# A nanobody against a TraR/DksA family transcriptional regulator

The starting design is a 124-residue nanobody with no well-defined way of sitting on its target, a TraR/DksA family transcriptional regulator or one domain of it. Every structure here, and every gain, loss or tie, is a computational estimate rather than a measurement.

Target sequence: MSEENLRQRLAYFQQRLEEAKRRHSAKEPHPRTFDSGYTTETFKTWGESISLINERLATINEQLKAEVRKSNPTREDL

Starting nanobody: QVQLQESGGGLVQAGGSLRLSCAASEHLDNSYLMGWFRQAPGKEREFVAAITLYSGRTYYADSVKGRFTISRDNAKRTQYLQMSSLKPEDTAVYYCAAYDLDYYERFPEDSAYWGQGTQVTVSS

Modelled complex:
Amino acid sequence: MSEENLRQRLAYFQQRLEEAKRRHSAKEPHPRTFDSGYTTETFKTWGESISLINERLATINEQLKAEVRKSNPTREDL
Amino acid sequence: QVQLQESGGGLVQAGGSLRLSCAASEHLDNSYLMGWFRQAPGKEREFVAAITLYSGRTYYADSVKGRFTISRDNAKRTQYLQMSSLKPEDTAVYYCAAYDLDYYERFPEDSAYWGQGTQVTVSS
Repeated sequence: MSEENLRQRLAYFQQRLEEAKRRHSAKEPHPRTFDSGYTTETFKTWGESISLINERLATINEQLKAEVRKSNPTREDL
Repeated sequence: QVQLQESGGGLVQAGGSLRLSCAASEHLDNSYLMGWFRQAPGKEREFVAAITLYSGRTYYADSVKGRFTISRDNAKRTQYLQMSSLKPEDTAVYYCAAYDLDYYERFPEDSAYWGQGTQVTVSS
């Protein structure tokens, strides 16, 4: 995955995090359901979404560090 | 790219049992829900069961409640579908899937991963 793609993902999920924080503070119910025939159970809260998005951001940051190292290798890489 | 690999399908007589397995090639973050879907010839693919990674909560289609059990071994990155009291109408290709519960439209290629499917045939 390219550095540019990873930076786009980073920005997107940072925006997602701010939205989740706002909805959590507003005490909005999480609107998502998994099964269209399912009656109304939500799969997670906005607080859980904040935690999960932070985990995803950490993964993207590690991938980005690795990709940046490929673009600026040490001498042994050459 | 995450790869999902199903196993455990086969031919079984009505009333029998099978256990399906689905292994992921790499770690999926906790925002994913792991699920099983099935498709019989000439029919639309339908939901069977799911388990959330972050909490382990389970969900079942009404047609399989009480007969099927989904479970997960986090250390092995593997989920299982224990199928009991099998009926001929359970005959289908069973697909393992991982869905991102926080999906947005911008990165649809990361929204879901699917296995190749495993055939389950229940004879009368």

Residues are numbered sequentially along each chain, not by an antibody scheme. Substitutions are always in the binder, and each trial is made from, and compared with, the running best.

## CDR3 and the neighbouring loops

Is Asp102→Val a neutral change as far as predicted binding goes? No, it is beneficial. The binder now settles into a defined position, with Val102 of CDR3 against the target's helical residues Phe13, Leu52 and Ile53. Burying a carboxylate among such nonpolar side chains means stripping away its water with little in return, so valine is probably the better match. This variant becomes the running best.

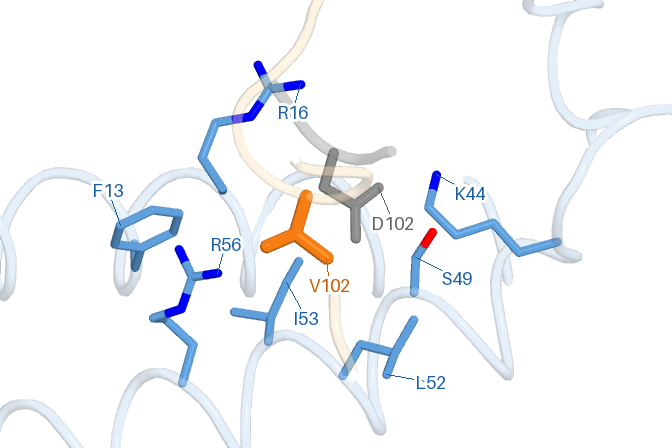
Asp102→Val near the target's Phe13, Leu52 and Ile53, with the old side chain gray, the new one orange and target residues blue. Each close-up shows one of several predicted models, with close polar atoms joined by dashes; a bond that most other predictions lack is treated as absent in the text.

Does Leu33→His/Tyr59→Gly/Glu109→Lys compromise predicted recognition of the target? Yes, severely, and the binder can no longer be placed reliably. Leu33 in CDR1 and Tyr59 in CDR2 both lie against the target's Phe43 in the running best, while Glu109 has no lasting contact. A more polar histidine and a glycine with no side chain plausibly leave that ring poorly covered, though the charge reversal could also contribute.

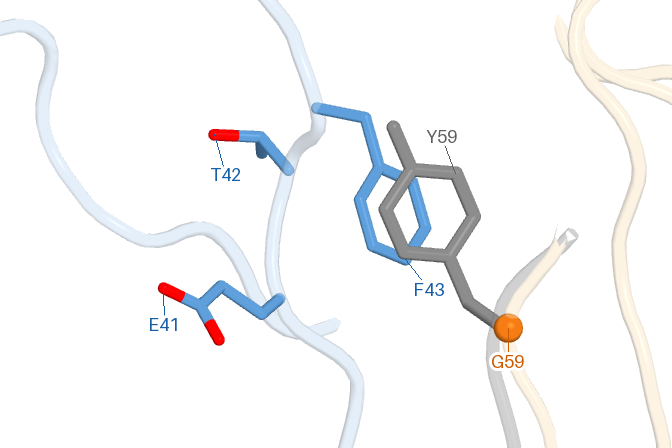
Tyr59→Gly beside the target's Glu41, Thr42 and Phe43.

Does Phe107→Arg hurt the binder's modelled binding? No, it helps. Neither side chain at this CDR3 position keeps a steady contact with the target, but nearby the binder's Tyr104 now rests on the target's Arg16 and hydrogen-bonds to it. The benefit appears indirect, perhaps because a polar residue lets the loop settle differently. Arg107 joins Val102 in the running best.

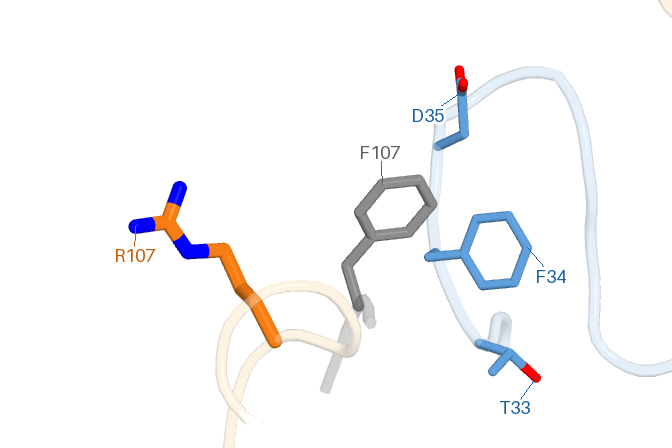
Phe107→Arg with the target's Thr33, Phe34 and Asp35.

Does Tyr103→Phe/Tyr104→Pro reduce how well the binder is expected to hold on? Yes, the hold is reduced. Phe103 keeps the tyrosine's contact with the target's Tyr12 and Phe13. Pro104 gives up the hydrogen bond to the target's Arg16, but lies against Arg16 and Trp46 and bonds through its backbone to His30 and Lys44.

The whole binder shifts. Its Ser31 and Val102 reach the target's Arg56 and its Glu105 pairs with the target's Arg23, while its Asn30 lets go of the target's Glu55. New contacts do not guarantee a better design, and these do not explain the decline. The pair is dropped.

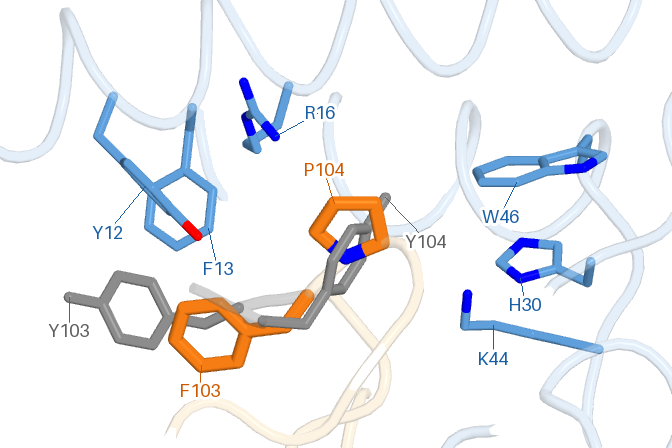
Tyr103→Phe/Tyr104→Pro in superimposed designs, near the target's Tyr12, Phe13, Arg16 and Trp46.

## Around the target's Phe43 and Lys44

How is predicted binding affected by Tyr54→His? It isn't, really. Like the tyrosine, this CDR2 histidine hydrogen-bonds to the target's Glu48 and lies against Glu48 and Leu52, although it misses the bond to the Phe43 backbone. Elsewhere, the binder's Tyr104 trades its bond to the target's Arg16 for a backbone bond to Tyr12, and the binder's Phe47 leaves the target's Phe34. Either polar ring seems to serve, and the running best keeps Tyr54.

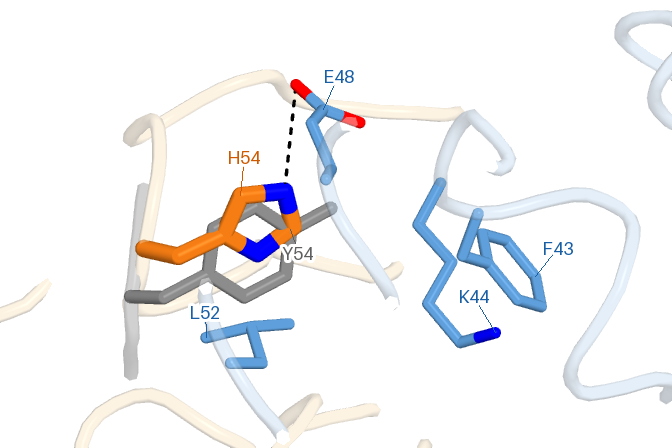
Tyr54→His near the target's Phe43, Glu48 and Leu52.

Is Leu101→Gln neutral for modelled binding? No, it is detrimental. The backbone at this CDR3 position still bonds to the target's Lys44, but glutamine loses leucine's close fit against Phe43 and Lys44. The binder's Tyr54 and Tyr104 also lose their hydrogen bonds to the target's Phe43 backbone and Arg16, respectively. An amide is probably a poor partner for an aromatic ring and the hydrocarbon stem of a lysine, so Leu101 stays.

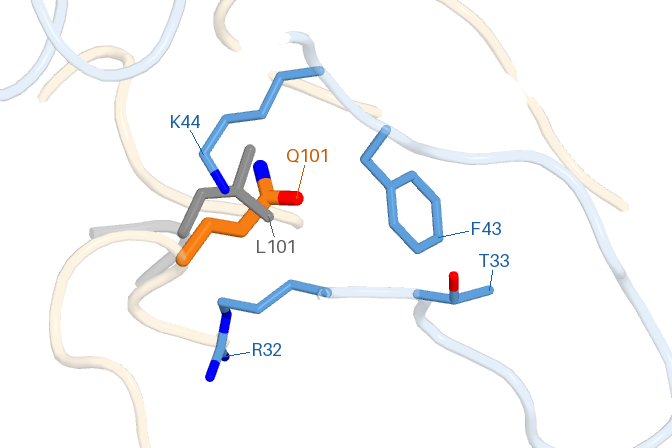
Leu101→Gln beside the target's Phe43 and Lys44.

Does Leu101→Phe/Tyr103→Arg/Glu105→Gln compromise recognition in the model? Yes, greatly, leaving no dependable placement. All three original residues touch the target: Leu101 at Phe43 and Lys44, Tyr103 at Tyr12 and Phe13, and Glu105 at Tyr12, with a hydrogen bond. Added bulk at 101, a charge facing aromatic rings at 103 and a lost charge at 105 are all possible causes that this trial cannot separate.

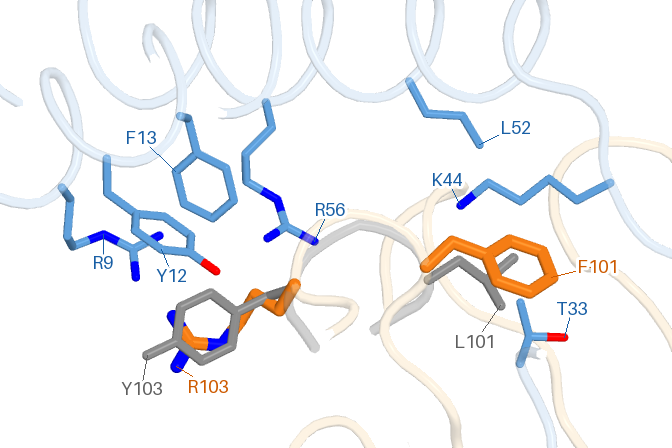
Leu101→Phe/Tyr103→Arg among the target's Tyr12, Phe13 and Lys44.

## Along the helix bearing Glu48 and Arg56

Does Asp29→Lys/Thr52→Phe hurt predicted binding? Yes, badly, and the arrangement of the complex becomes uncertain. Asp29 in CDR1 forms a salt bridge with the target's Arg56, which a lysine would be expected to repel. Thr52 in CDR2 only grazes the target's Phe43, but that need not mean there is room for a ring. Either substitution could be responsible.

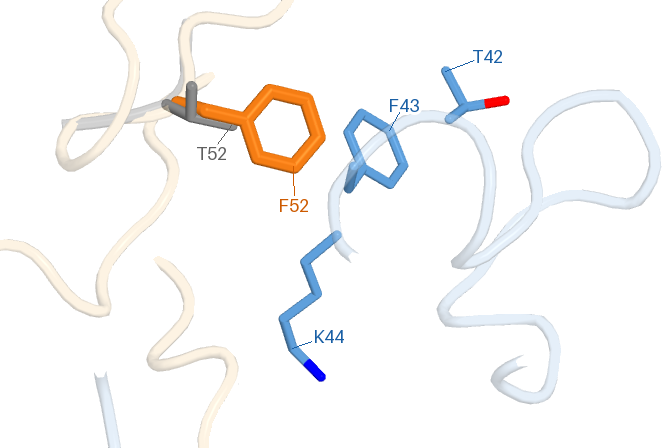
Thr52→Phe near the target's Thr42, Phe43 and Lys44, with the two designs overlaid.

Is Asp29→Tyr/Val102→Ile expected to loosen the binder's hold? Yes, a great deal, and no clear binding position survives. Tyrosine cannot reproduce the salt bridge to the target's Arg56. Isoleucine keeps valine's nonpolar character but adds a carbon beside the target's Phe13, Leu52 and Ile53. Since the two arrive together, this does not show that isoleucine is too large.

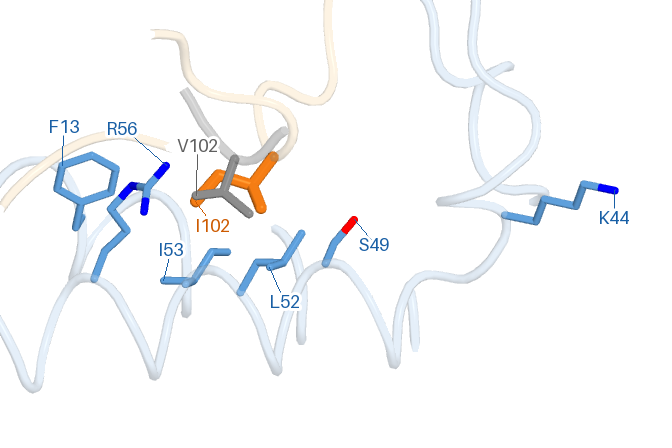
Val102→Ile among the target's Phe13, Leu52 and Ile53.

How does Asp100→Gly affect computed binding? Very negatively, with the binder no longer reliably docked. Asp100 in CDR3 also forms a salt bridge with the target's Arg56. This lone substitution shows that the position matters, and that the binder's Asp29 cannot make up for it. The lost charge pair is a likely cause, though glycine may also make the loop too flexible.

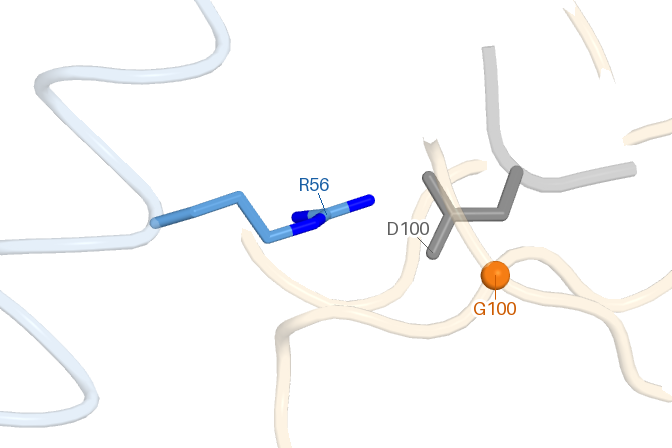
Asp100→Gly beside the target's Arg56.

Is Asp29→Tyr/Asp100→Glu/Pro108→Tyr neutral for predicted binding? No, it is strongly detrimental, and the complex loses its definition. Both aspartates that pair with the target's Arg56 change, one losing its charge and the other carrying it on a longer arm. Pro108, which rests on the target's Thr33 and Phe34, becomes larger and less constrained. Whether glutamate alone would serve at 100 remains open.

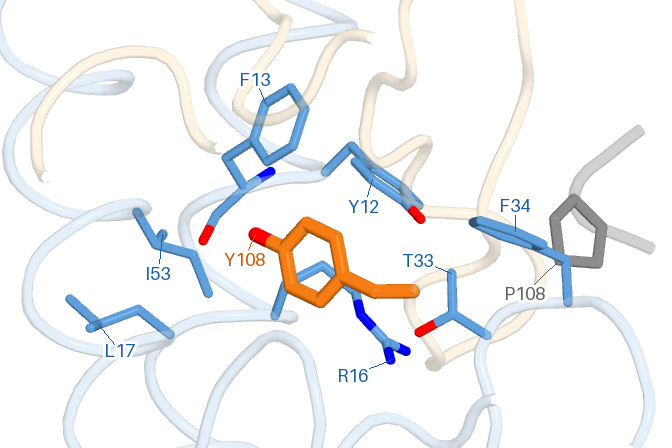
Pro108→Tyr in overlaid designs, with target residues including Tyr12, Phe13, Thr33 and Phe34.

Does Tyr54→Pro/Glu109→Ile compromise modelled recognition? Yes, drastically, and no trustworthy placement emerges. Tyr54 bonds to the target's Glu48 and Phe43 backbone and covers Glu48 and Leu52. Unlike the tolerated histidine, proline can donate no hydrogen bond and may distort CDR2. Glu109 has no persistent target contact, but its replacement cannot be cleared of blame.

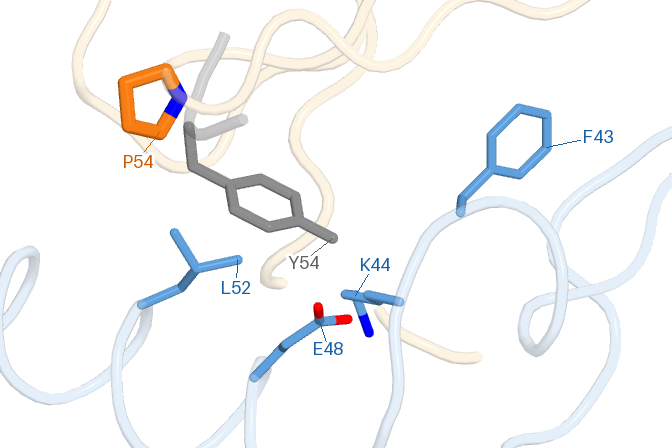
Tyr54→Pro near the target's Phe43, Glu48 and Leu52, with the designs superimposed.

Does Asp29→Tyr/Leu101→Phe hurt the computed binding? Yes, heavily, and the binder's position is again unresolved. The pair removes a salt bridge to the target's Arg56 and puts a rigid ring where leucine fits against Phe43 and Lys44. Each substitution has appeared in another poor combination, but neither has been tested alone.

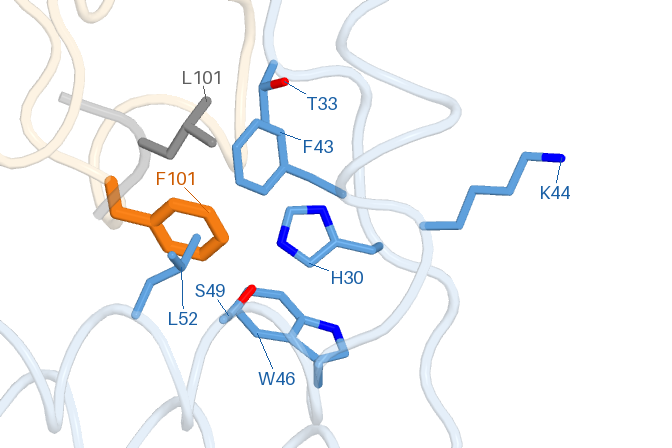
Leu101→Phe with target residues including Phe43, Lys44 and Trp46.

## Where CDR1 and the base of CDR3 meet the target

Does Tyr99→Pro reduce the predicted grip on the target? Yes, sharply, and the model cannot settle on a binding position. Tyr99, near the start of CDR3, lies against the target's Phe34. Proline removes that aromatic contact and also restricts the backbone, which may misdirect the neighbouring Asp100, Leu101 and Val102.

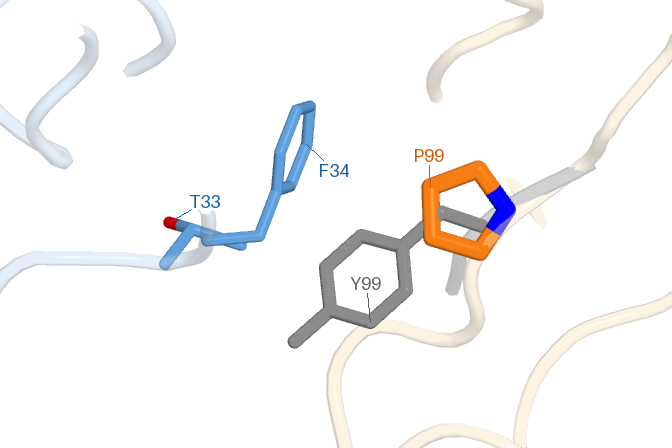
Tyr99→Pro beside the target's Thr33 and Phe34, in an overlay of the two designs.

What does Tyr32→Glu do to expected binding? It weakens it greatly, leaving no convincing arrangement. Tyr32 in CDR1 only brushes the target's Arg56, so an acid might seem an attractive replacement, and the contacts do not explain the loss. The ring may support the binder's own loops, or another negative charge may sit badly near its Asp29 and Asp100.

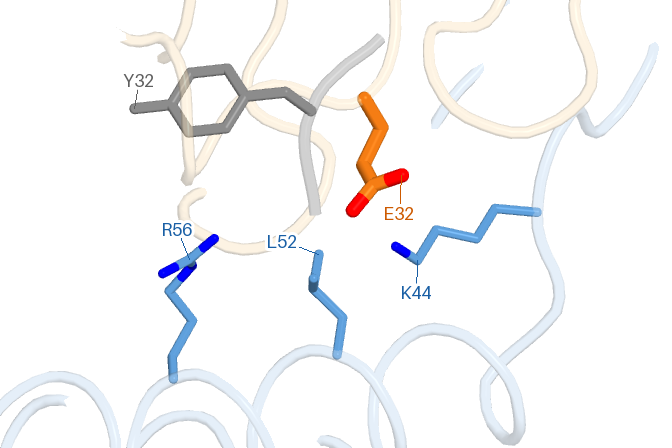
Tyr32→Glu with the target's Lys44, Leu52 and Arg56.

Is Leu33→Val a neutral change for predicted binding? No, it is detrimental. Both side chains touch the target's Phe43, so the difference is presumably one of fit: valine is shorter, branches closer to the backbone and may cover the ring less well. The running best still carries only Asp102→Val/Phe107→Arg.

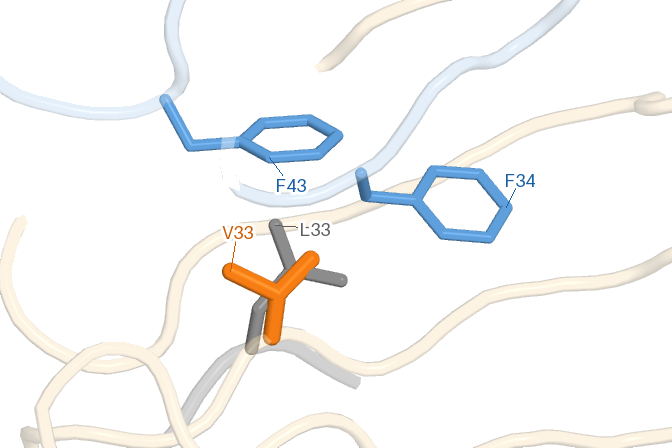
Leu33→Val near the target's Phe34 and Phe43.

## Around the target's His30-to-Lys44 loop

Does Tyr54→His/Tyr104→Glu compromise predicted recognition? No, recognition improves. His54 again keeps the contacts with the target's Glu48 and Leu52 while missing the Phe43 backbone. Where Tyr104 leaned on and bonded to the target's Arg16, Glu104 forms a salt bridge with Lys44, hydrogen-bonds to Ser49 and lies against Trp46. The binder's Ser31, Glu46 and Thr52 gain contacts with the target's Arg56, Tyr38 and Phe43, respectively, while its Asn30 releases the target's Glu55.

Because His54 alone is neutral in the same background, Glu104 is the likely source of the gain, probably by complementing a positively charged patch. Both substitutions enter the running best.

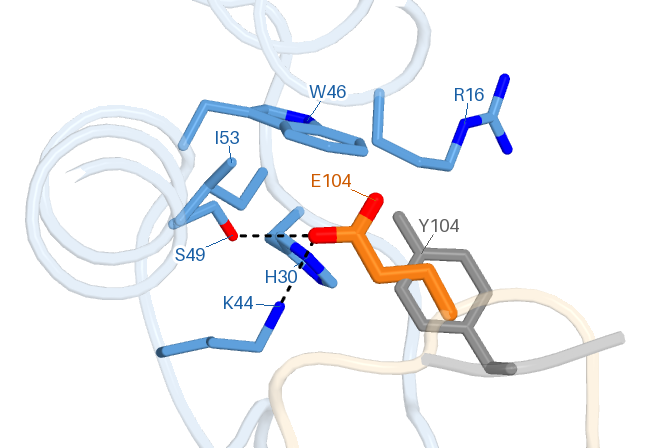
Tyr104→Glu among the target's Arg16, Lys44, Trp46 and Ser49.

Does Tyr59→Arg/Val102→Ala hurt modelled binding? Yes, it hurts. Arg59 preserves tyrosine's contacts with the target's Glu41, Phe43 and Thr42 backbone, and adds a salt bridge to Glu41. Ala102, however, reaches only the target's Phe13, whereas valine by now also touches Leu52, Ile53 and Arg56. The binder's Glu46 also leaves the target's Tyr38. An underfilled nonpolar site is a plausible cause, though neither substitution is isolated, and both are set aside.

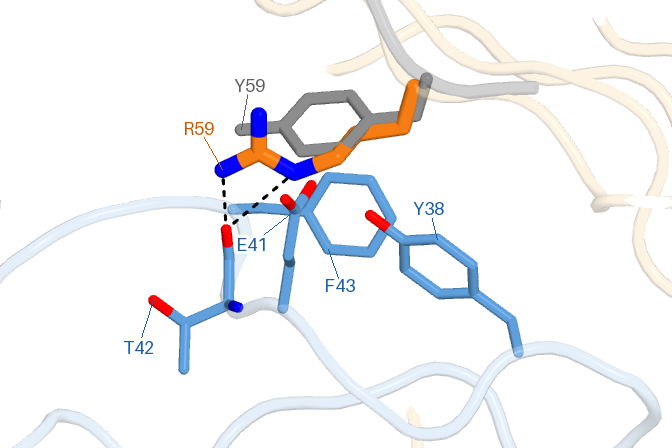
Tyr59→Arg beside the target's Glu41, Thr42 and Phe43.

Is Tyr99→Phe/Arg107→Glu/Pro108→Ser predicted to slacken the hold? No, the hold becomes firmer. Tyr99 has no steady target contact in the current running best, whereas Phe99 lies against the target's Phe34. Arg107 only skims the target's Thr33, while Glu107 hydrogen-bonds to Tyr12. Ser108 gives up proline's contact with the target's Thr33 and Phe34.

The framework also engages, with the binder's Phe37 and Arg45 meeting the target's Tyr38 and its Phe47 meeting Phe43. In exchange, the binder's Glu46 leaves the target's Tyr38, its Tyr59 loses the bond to the Thr42 backbone, and its Leu101 no longer lies against Lys44. CDR3 may be settling so that the framework fits better, but the credit belongs to the set, which is kept.

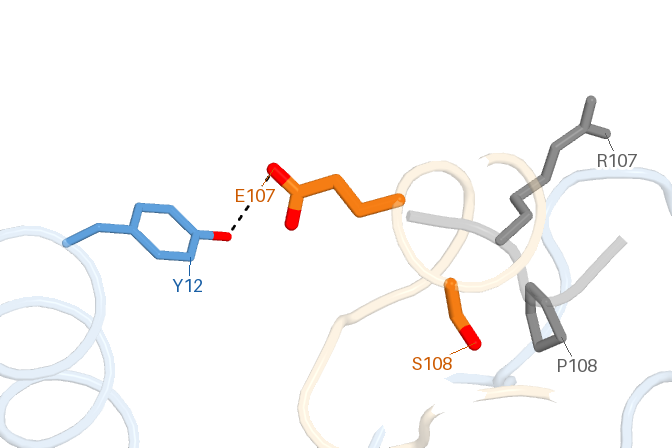
Arg107→Glu/Pro108→Ser in superimposed designs, with the target's Tyr12.

## What this target wants from a binder

The best design overall carries Tyr54→His/Tyr99→Phe/Asp102→Val/Tyr104→Glu/Phe107→Glu/Pro108→Ser. It is predicted to bind far better than the start, although its modelled interface is only moderately certain.

Final nanobody: QVQLQESGGGLVQAGGSLRLSCAASEHLDNSYLMGWFRQAPGKEREFVAAITLHSGRTYYADSVKGRFTISRDNAKRTQYLQMSSLKPEDTAVYYCAAFDLVYEERESEDSAYWGQGTQVTVSS

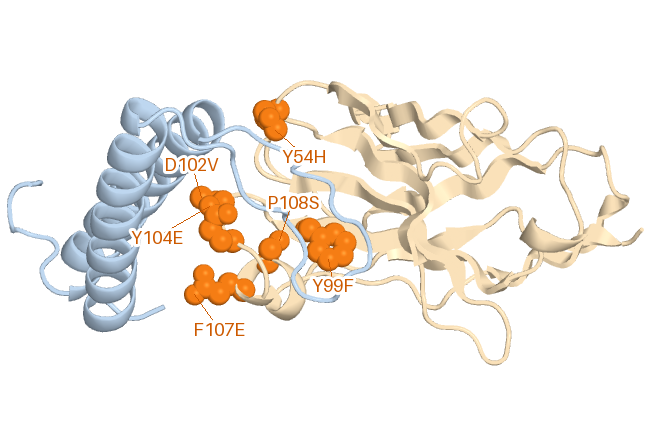
The final complex, with the target pale blue, the binder pale orange and side chains that differ from the start as orange spheres.

The predictions favor a nonpolar core. The binder's Val102 fits against the target's Phe13, Leu52 and Ile53, and its Tyr103 meets Tyr12 and Phe13. The target's Phe43 is surrounded by the binder's Leu33, Phe47, Thr52, Tyr59 and Leu101, with leucine preferred to valine at 33 and to glutamine at 101. The target's Phe34 and Tyr38 take aromatic partners from Phe99 and the framework.

Around that core, they favor matched charges. The binder's Asp29 and Asp100 pair with the target's Arg56, and its Glu104 with Arg16 and Lys44. Its Arg57 and Arg106 pair with the target's Glu48 and Asp35, though neither is tested here. Position 54 accepts tyrosine or histidine as a bonding partner for the target's Glu48, and 107 does better with a polar side chain than with phenylalanine.

The clearest things to avoid are aspartate at 102, glycine at 100, proline at 99 and glutamate at 32. Replacing Asp29 also deserves caution, although that evidence comes only from combinations. A residue with little target contact can still matter greatly, and a new salt bridge does not ensure better predicted binding.